The target is a coiled coil domain-containing protein from Alteromonadaceae.

Target sequence: MNFETQQLHETIEDLKRHRDEINVQMHLARAEMRDEWDGLEKKWDSLQSKFSAFKKDASQSSKEVRAALSLLAGELGQAYKRFKTRLKS

Starting binder sequence: DEEEEDEGAIALLQALLQQLLQFAKDLLEEIRRGRKSRGRARRIFRQQVRFFLNVFSTVARSREGSGDEEVREEIRSLMEHAEIIIQIIAAALS

This is the structural model for those sequences.
Amino acid sequence: MNFETQQLHETIEDLKRHRDEINVQMHLARAEMRDEWDGLEKKWDSLQSKFSAFKKDASQSSKEVRAALSLLAGELGQAYKRFKTRLKS
Amino acid sequence: DEEEEDEGAIALLQALLQQLLQFAKDLLEEIRRGRKSRGRARRIFRQQVRFFLNVFSTVARSREGSGDEEVREEIRSLMEHAEIIIQIIAAALS
């Protein structure tokens, strides 16, 4: 596993920790926040599914798939950050 | 000659994938800066995808008669990865 793929893996593990922390607090959330959370869970499921497939495929196009996964991971990370802020307010 | 055309087709398909990634990156930046909604960005991206897939299919079809199995397999792999990349970007824009 190369350095950049290892960094993507570590990023996704960090996202999982954030997701798990938010999930513990969701029983207190308002209904509209639960709908928004369901949308973020779909993004998470897509990321996990595509990352698992990426790990199985070591071709030249893996650089491009890795770049796309990094874009999705970045977007999800910012969404979790915003969501945590709203939960606290 | 056929070998030169095959190499040119693969390079073009690879360049198209890089352009799609850069286009997605630019759309995400415009969303971040408040210049586009996610909904508008998704519609723009879907329109670009239709154009990209049409060009991809045209190039791939131009090489479907190639006698080199390695070339046919490479093009098939690029097409499969293009679909995966499109799905990932669509999730990022949702």

All structures and effects described here are computed predictions, with no experimental test behind them.

The first variant is R38K + L78M + H81F. The binder's Arg38 forms a salt bridge with target Glu75, Leu78 grazes target Ser61, and His81 hydrogen-bonds to target Asp57 and Ser61. The predicted grip loosens sharply. No reliable pose emerges, though phenylalanine's inability to make those hydrogen bonds may contribute.

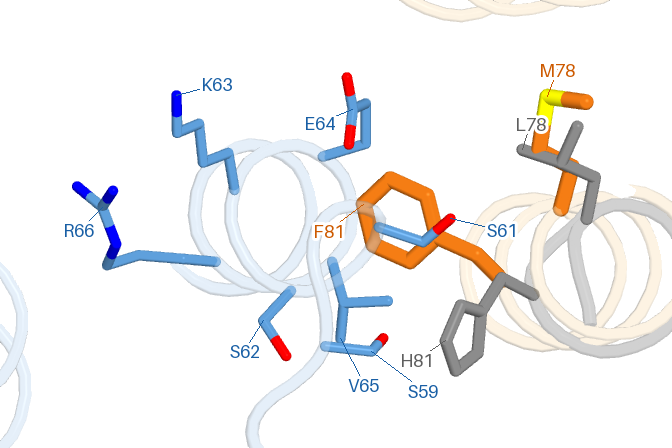
H81F and L78M overlaid on the parent pose near target Ser61 and Val65, with old side chains gray, new ones orange and target residues blue. Here and below, any dashes link polar atoms that lie close in one sampled model; the text counts only contacts that most of the models share.

In I85L + I88Y + A91Y, binder Ile85 starts against target Glu64 and Val65, Ile88 against Lys50, Ala68, Leu69 and Leu72, and Ala91 against Leu72. Modelled binding deteriorates greatly versus the parent sequence. The binder's placement is uncertain; two tyrosines may crowd the patch around target Leu72.

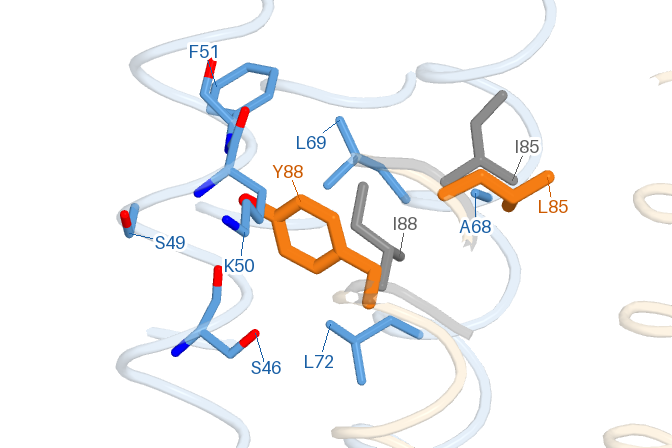
I88Y and I85L overlaid on the parent pose near target Lys50, Leu69 and Leu72.

I84Y + I85N + I88W replaces binder Ile84, which brushes target Lys50, and the two isoleucines covering target Val65 and Leu69. The prediction flags a large affinity loss. No dependable complex forms, perhaps because polar asparagine and bulky tryptophan fit this nonpolar surface poorly.

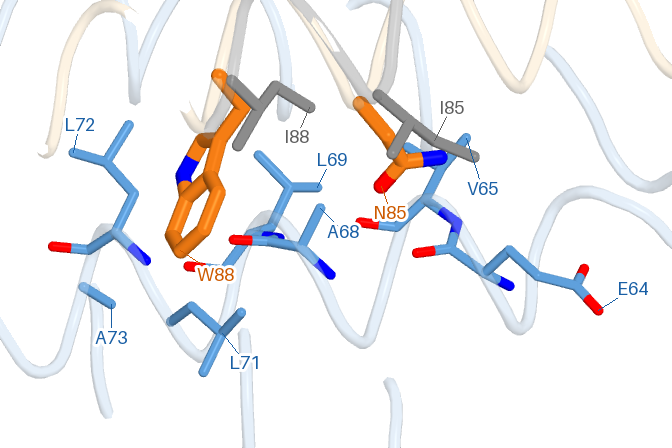
I88W and I85N overlaid on the parent pose near target Val65, Ala68 and Leu69.

L21F + I88K + A92L changes binder Leu21, which rests on target Glu64, Ala67 and Ala68, plus Ile88 and Ala92, both against target Leu72. Predicted affinity trails the parent's by far. The pose is unresolved, but burying lysine among leucines and beside target Lys50 could be costly.

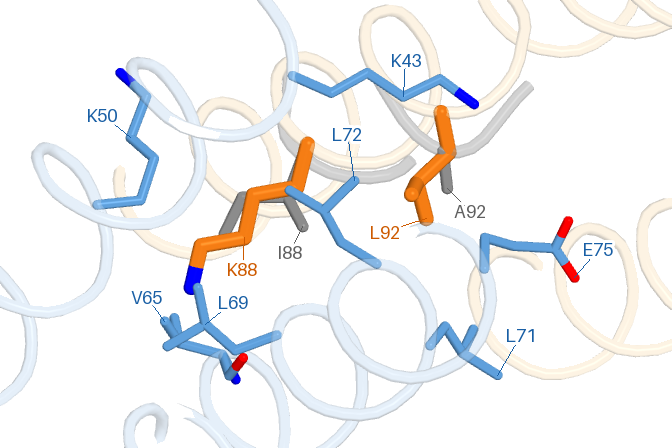
I88K and A92L overlaid on the parent pose near target Lys50, Leu69 and Leu72.

In L28M + R38G + S94M, the binder's Leu28 lies on target Leu71 and Glu75, Arg38 pairs with Glu75, and the Ser94 backbone hydrogen-bonds to target Lys43. The modelled grip slackens considerably. The model cannot settle on an arrangement. Glycine forfeits the salt bridge and tends to weaken helices, and either might matter.

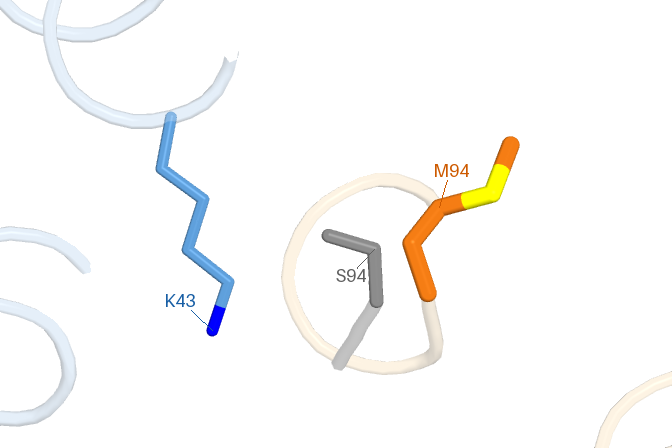
S94M overlaid on the parent pose beside target Lys43.

H81R + I84Y + I85H alters the binder residues touching target Ser61, Lys50 and Val65, respectively. Computed binding falls well below that of the parent sequence. There is no trustworthy pose, though histidine at 85 is plausibly a poorer partner for the target's valine than isoleucine.

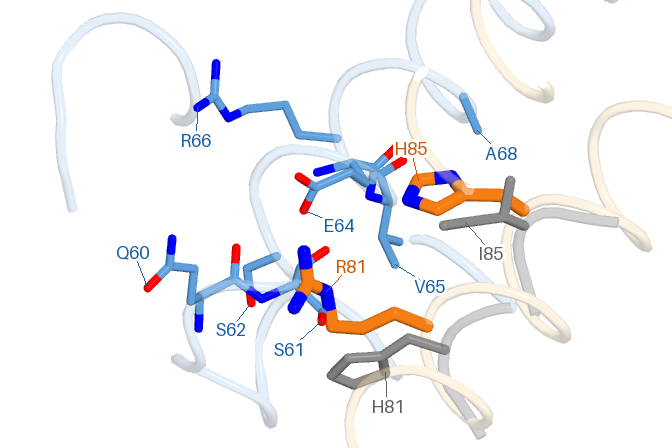
H81R and I85H overlaid on the parent pose near target Ser61, Glu64 and Val65.

Q14T + R38H + H81Y involves binder Gln14, which skims target Gln60, along with Arg38 at target Glu75 and His81 at Asp57 and Ser61. A steep affinity loss is predicted. Docking is ambiguous; mostly neutral histidine probably replaces arginine's charge poorly, and tyrosine may be oversized at 81.

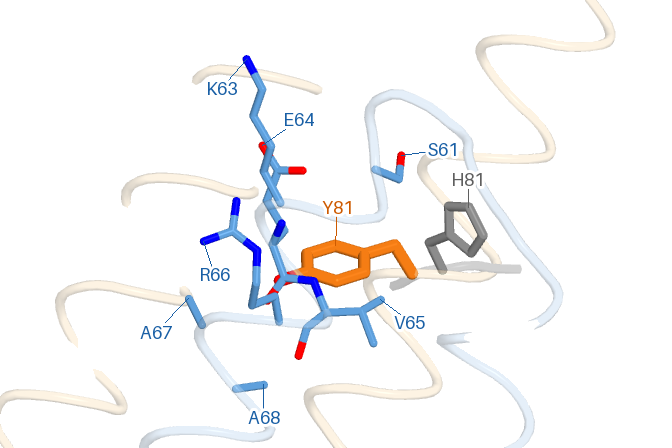
H81Y overlaid on the parent pose near target Ser61, Glu64 and Val65.

L21H + R38Y + I85R replaces the binder's Leu21 and Ile85, which both lean on target Glu64, and its Glu75 partner Arg38. Expected affinity lags far behind the parent's. No clear binding mode appears. Arginine at 85 could in principle pair with target Glu64, but the lost nonpolar packing may count for more.

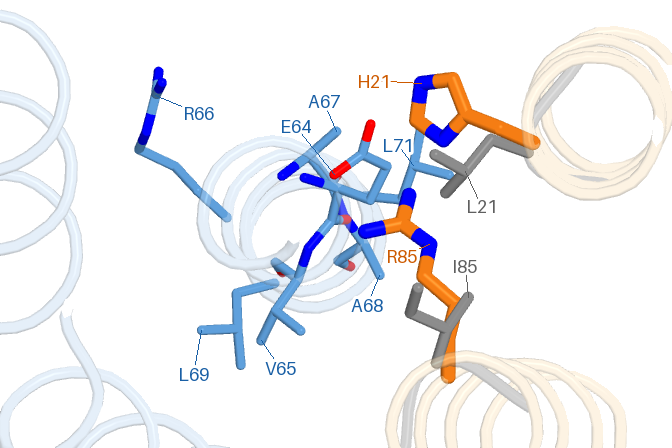
L21H and I85R overlaid on the parent pose near target Glu64, Val65 and Ala68.

R38K + A91K + S94I changes the binder's contacts with target Glu75, Leu72 and Lys43, respectively. The computed hold weakens greatly. The complex is poorly defined, possibly because binder Lys91 brings positive charge near the target's Lys43.

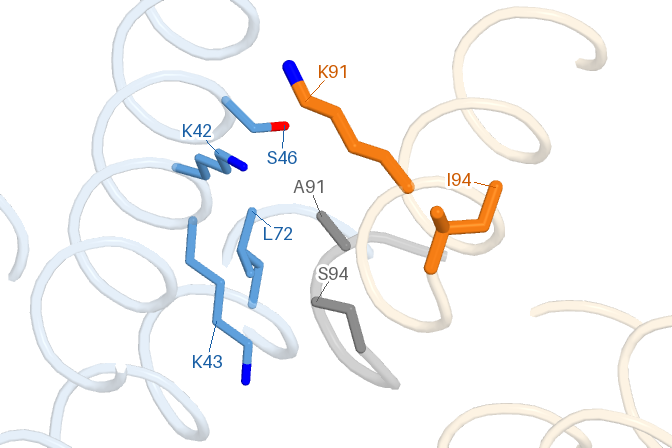
A91K and S94I overlaid on the parent pose near target Lys43 and Leu72.

In Q14K + Q18A + H81Q, binder Gln14 lightly touches target Gln60, Gln18 hydrogen-bonds to Glu64, and His81 bonds to Asp57 and Ser61. Predicted binding improves greatly, and this variant becomes the parent sequence. Binder Lys14 and Ala18 only graze target Glu64, while Gln81 hydrogen-bonds to Ser62 and packs against Val65. Flexible, neutral glutamine may suit this junction of polar loop and nonpolar helix, although no mutation can be credited alone.

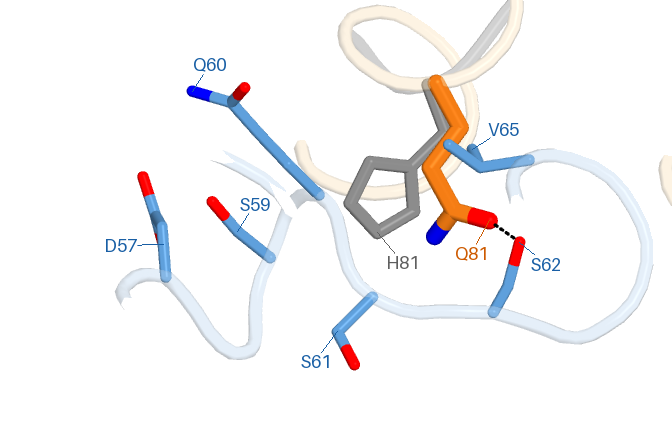
H81Q among target Asp57, Ser61, Ser62 and Val65.

K14R + R38H + I84S changes binder Lys14, at the fringe of target Glu64, Arg38, paired with Glu75, and Ile84, which now rests on Gln60. The model flags a major affinity loss. It finds no convincing pose; weaker charge pairing at 38 and less packing at 84 are both candidates.

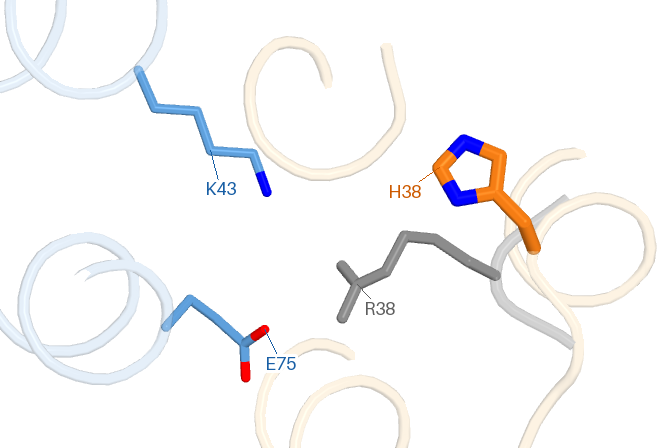
R38H overlaid on the parent pose near target Lys43 and Glu75.

Q81Y + I88V + A92P alters binder Gln81, at target Ser62 and Val65, and Ile88 and Ala92, at target Leu72. Modelled affinity falls far short of the parent's. The placement is unreliable. Valine may underfill the site, and proline, lacking a backbone NH, could disrupt the end of the binder's third helix.

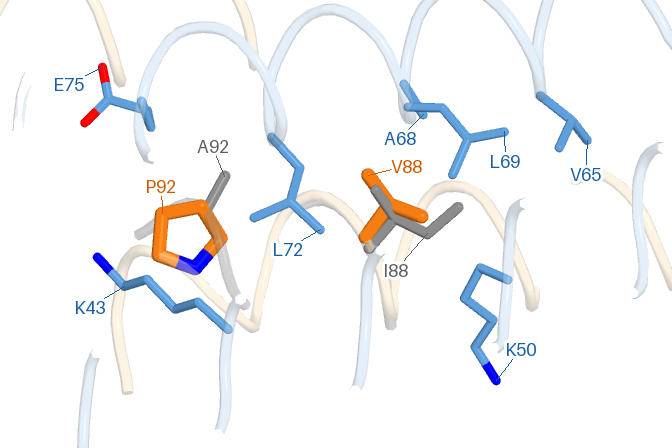
I88V and A92P overlaid on the parent pose near target Ala68, Leu69 and Leu72.

In A24W + I88L + A92H, binder Ala24 just reaches target Leu71, while Ile88 and Ala92 sit on Leu72. The predicted grip becomes much looser. No firm pose results. Leucine is a mild change, but the rings replacing both alanines may hold the helices apart.

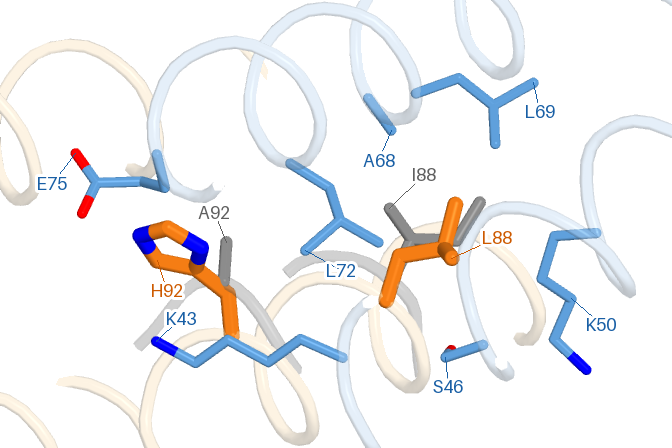
I88L and A92H overlaid on the parent pose near target Lys50, Leu69 and Leu72.

L21V + I88H + A92L changes binder Leu21 and Ile88, which share target Ala68, and Ala92, against Leu72. Computed binding deteriorates severely. The geometry stays undetermined, though a shorter side chain at 21 and a polar ring at 88 would probably both erode hydrophobic packing.

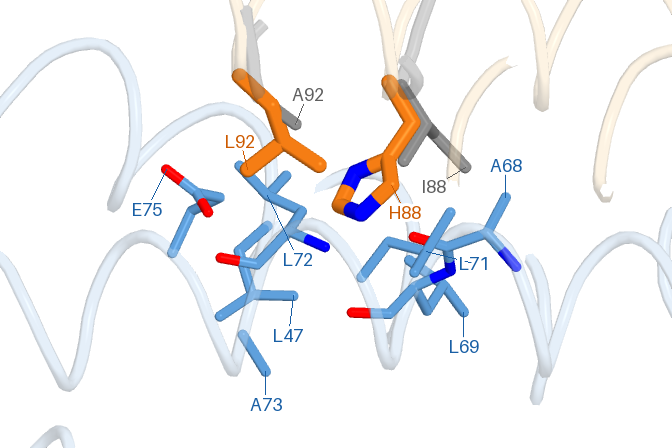
I88H and A92L overlaid on the parent pose near target Ala68, Leu69 and Leu72.

R38A + E80I + I88K replaces binder Arg38, bridged to target Glu75, Glu80, hydrogen-bonded to Ser59, and Ile88, against Leu69 and its neighbors. The forecast is a heavy affinity loss. No credible complex is found, perhaps because two polar links vanish while a charge enters the nonpolar patch.

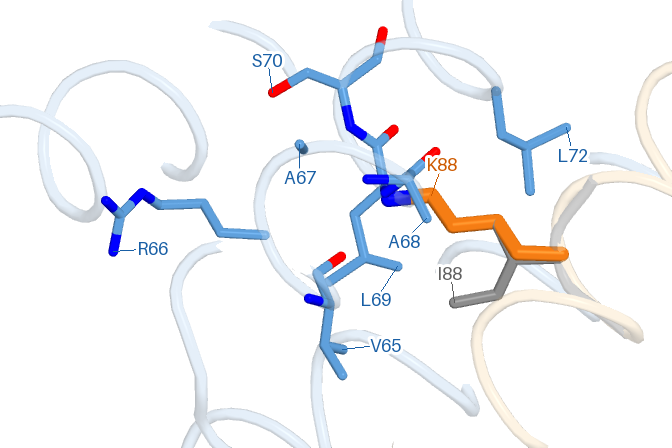
I88K overlaid on the parent pose near target Ala68, Leu69 and Leu72.

In L12A + K25Q + Q87E, binder Leu12 has no lasting target contact, Lys25 lies on target Leu71, and Gln87 packs against and hydrogen-bonds to Lys50. Predicted affinity exceeds that of the parent sequence, which this variant replaces. Binder Ala12 still makes no steady contact, and Gln25 keeps the packing on target Leu71. Glu87 forms a salt bridge with target Lys50, and the unchanged binder Arg32 gains one with Glu75. Better charge pairing is a likely reason, though the mutations are not tested separately.

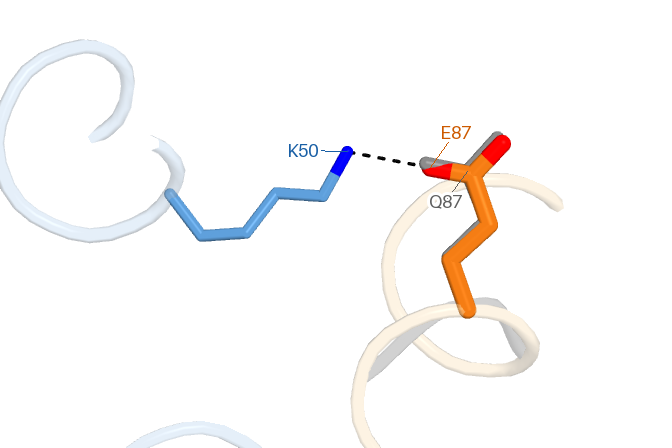
Q87E beside target Lys50.

Q81N + I88F + A92S changes binder Gln81, at target Ser62 and Val65, Ile88, at Lys50, Ala68, Leu69 and Leu72, and Ala92, at Leu72. The modelled grip loosens substantially. Asn81 retains target Val65 but loses the Ser62 bond, perhaps through shorter reach, and Phe88 no longer packs on Leu72. Ser92 hydrogen-bonds to that leucine's backbone, while binder Ser77 loses its bond to the target Ser59 backbone. The new polar link apparently cannot offset these losses.

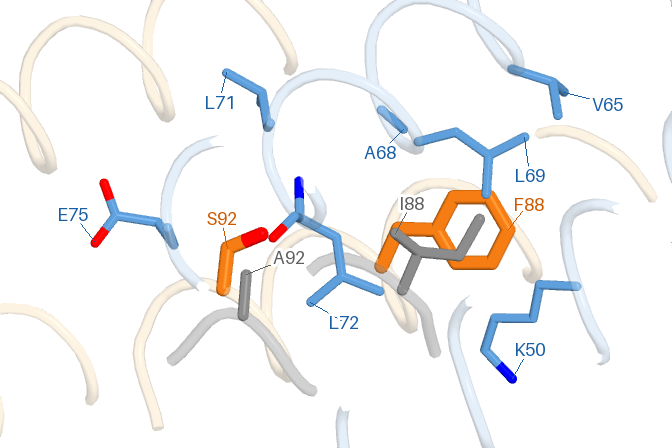
I88F and A92S near target Lys50, Ala68, Leu69 and Leu72.

In L28K + R38Y + A91P, binder Leu28 covers target Leu71 and Glu75, Arg38 pairs with Glu75 despite nearby Lys43 and Arg82, and Ala91 meets Leu72. Predicted binding drops far below the parent's. Lys28 gains a salt bridge with target Glu75 but leaves Leu71, Tyr38 has no stable contact, and Pro91 merely brushes Lys43. Binder Gln25, Arg32 and Ser94 also lose their links to target Leu71, Glu75 and Lys43, respectively. One new ion pair seems poor compensation for so much lost contact.

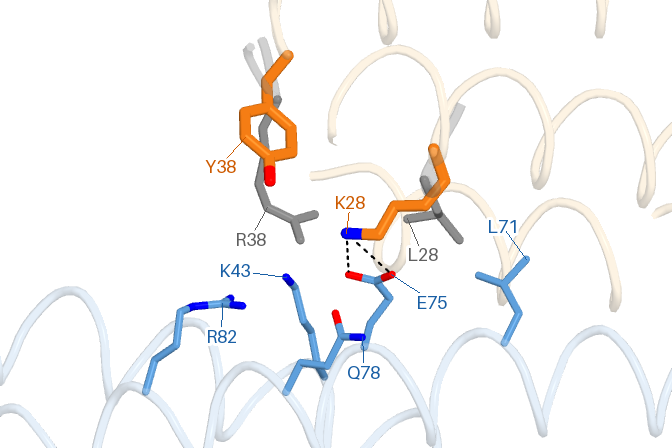
L28K and R38Y near target Lys43, Leu71, Glu75 and Arg82.

The best design carries L12A + Q14K + Q18A + K25Q + H81Q + Q87E. It is predicted to bind far better than the starting design, with a confidently modelled interface.

Final binder sequence: DEEEEDEGAIAALKALLAQLLQFAQDLLEEIRRGRKSRGRARRIFRQQVRFFLNVFSTVARSREGSGDEEVREEIRSLMEQAEIIIEIIAAALS

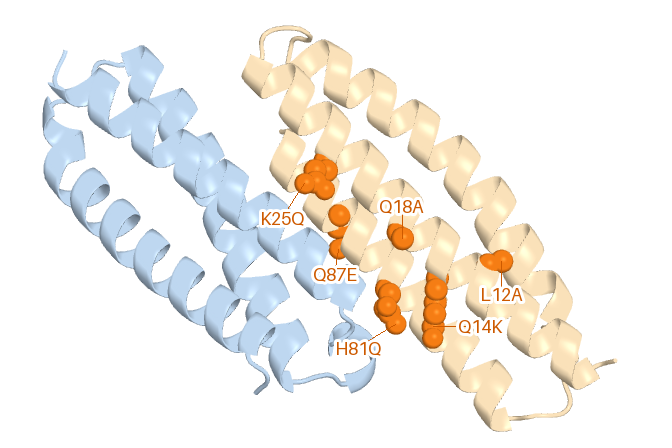
The final complex, with the target pale blue, the binder pale orange and side chains that differ from the start as orange spheres.

The predictions favor aliphatic side chains along the target helix from Glu64 to Leu72: binder Leu21 and Leu28 on the first helix, Ile85 and Ile88 on the third, and small alanines at 91 and 92 against target Leu72. Every variant that replaces Ile88 fares much worse in the model, always alongside other mutations.

Around this core, they favor matched polar partners: binder Gln81 for target Ser62 and Val65, Ser77 for the Ser59 backbone, Glu87 for Lys50, and Arg32 and Arg38 for Glu75. Binder Gln25 and Ile84 add packing on target Leu71 and Gln60, and the Ser94 backbone meets Lys43. The models argue against rings or charges in the core, proline near the end of the third helix, and replacing Arg38. Because the mutations come in groups, these preferences remain inferences about any single position.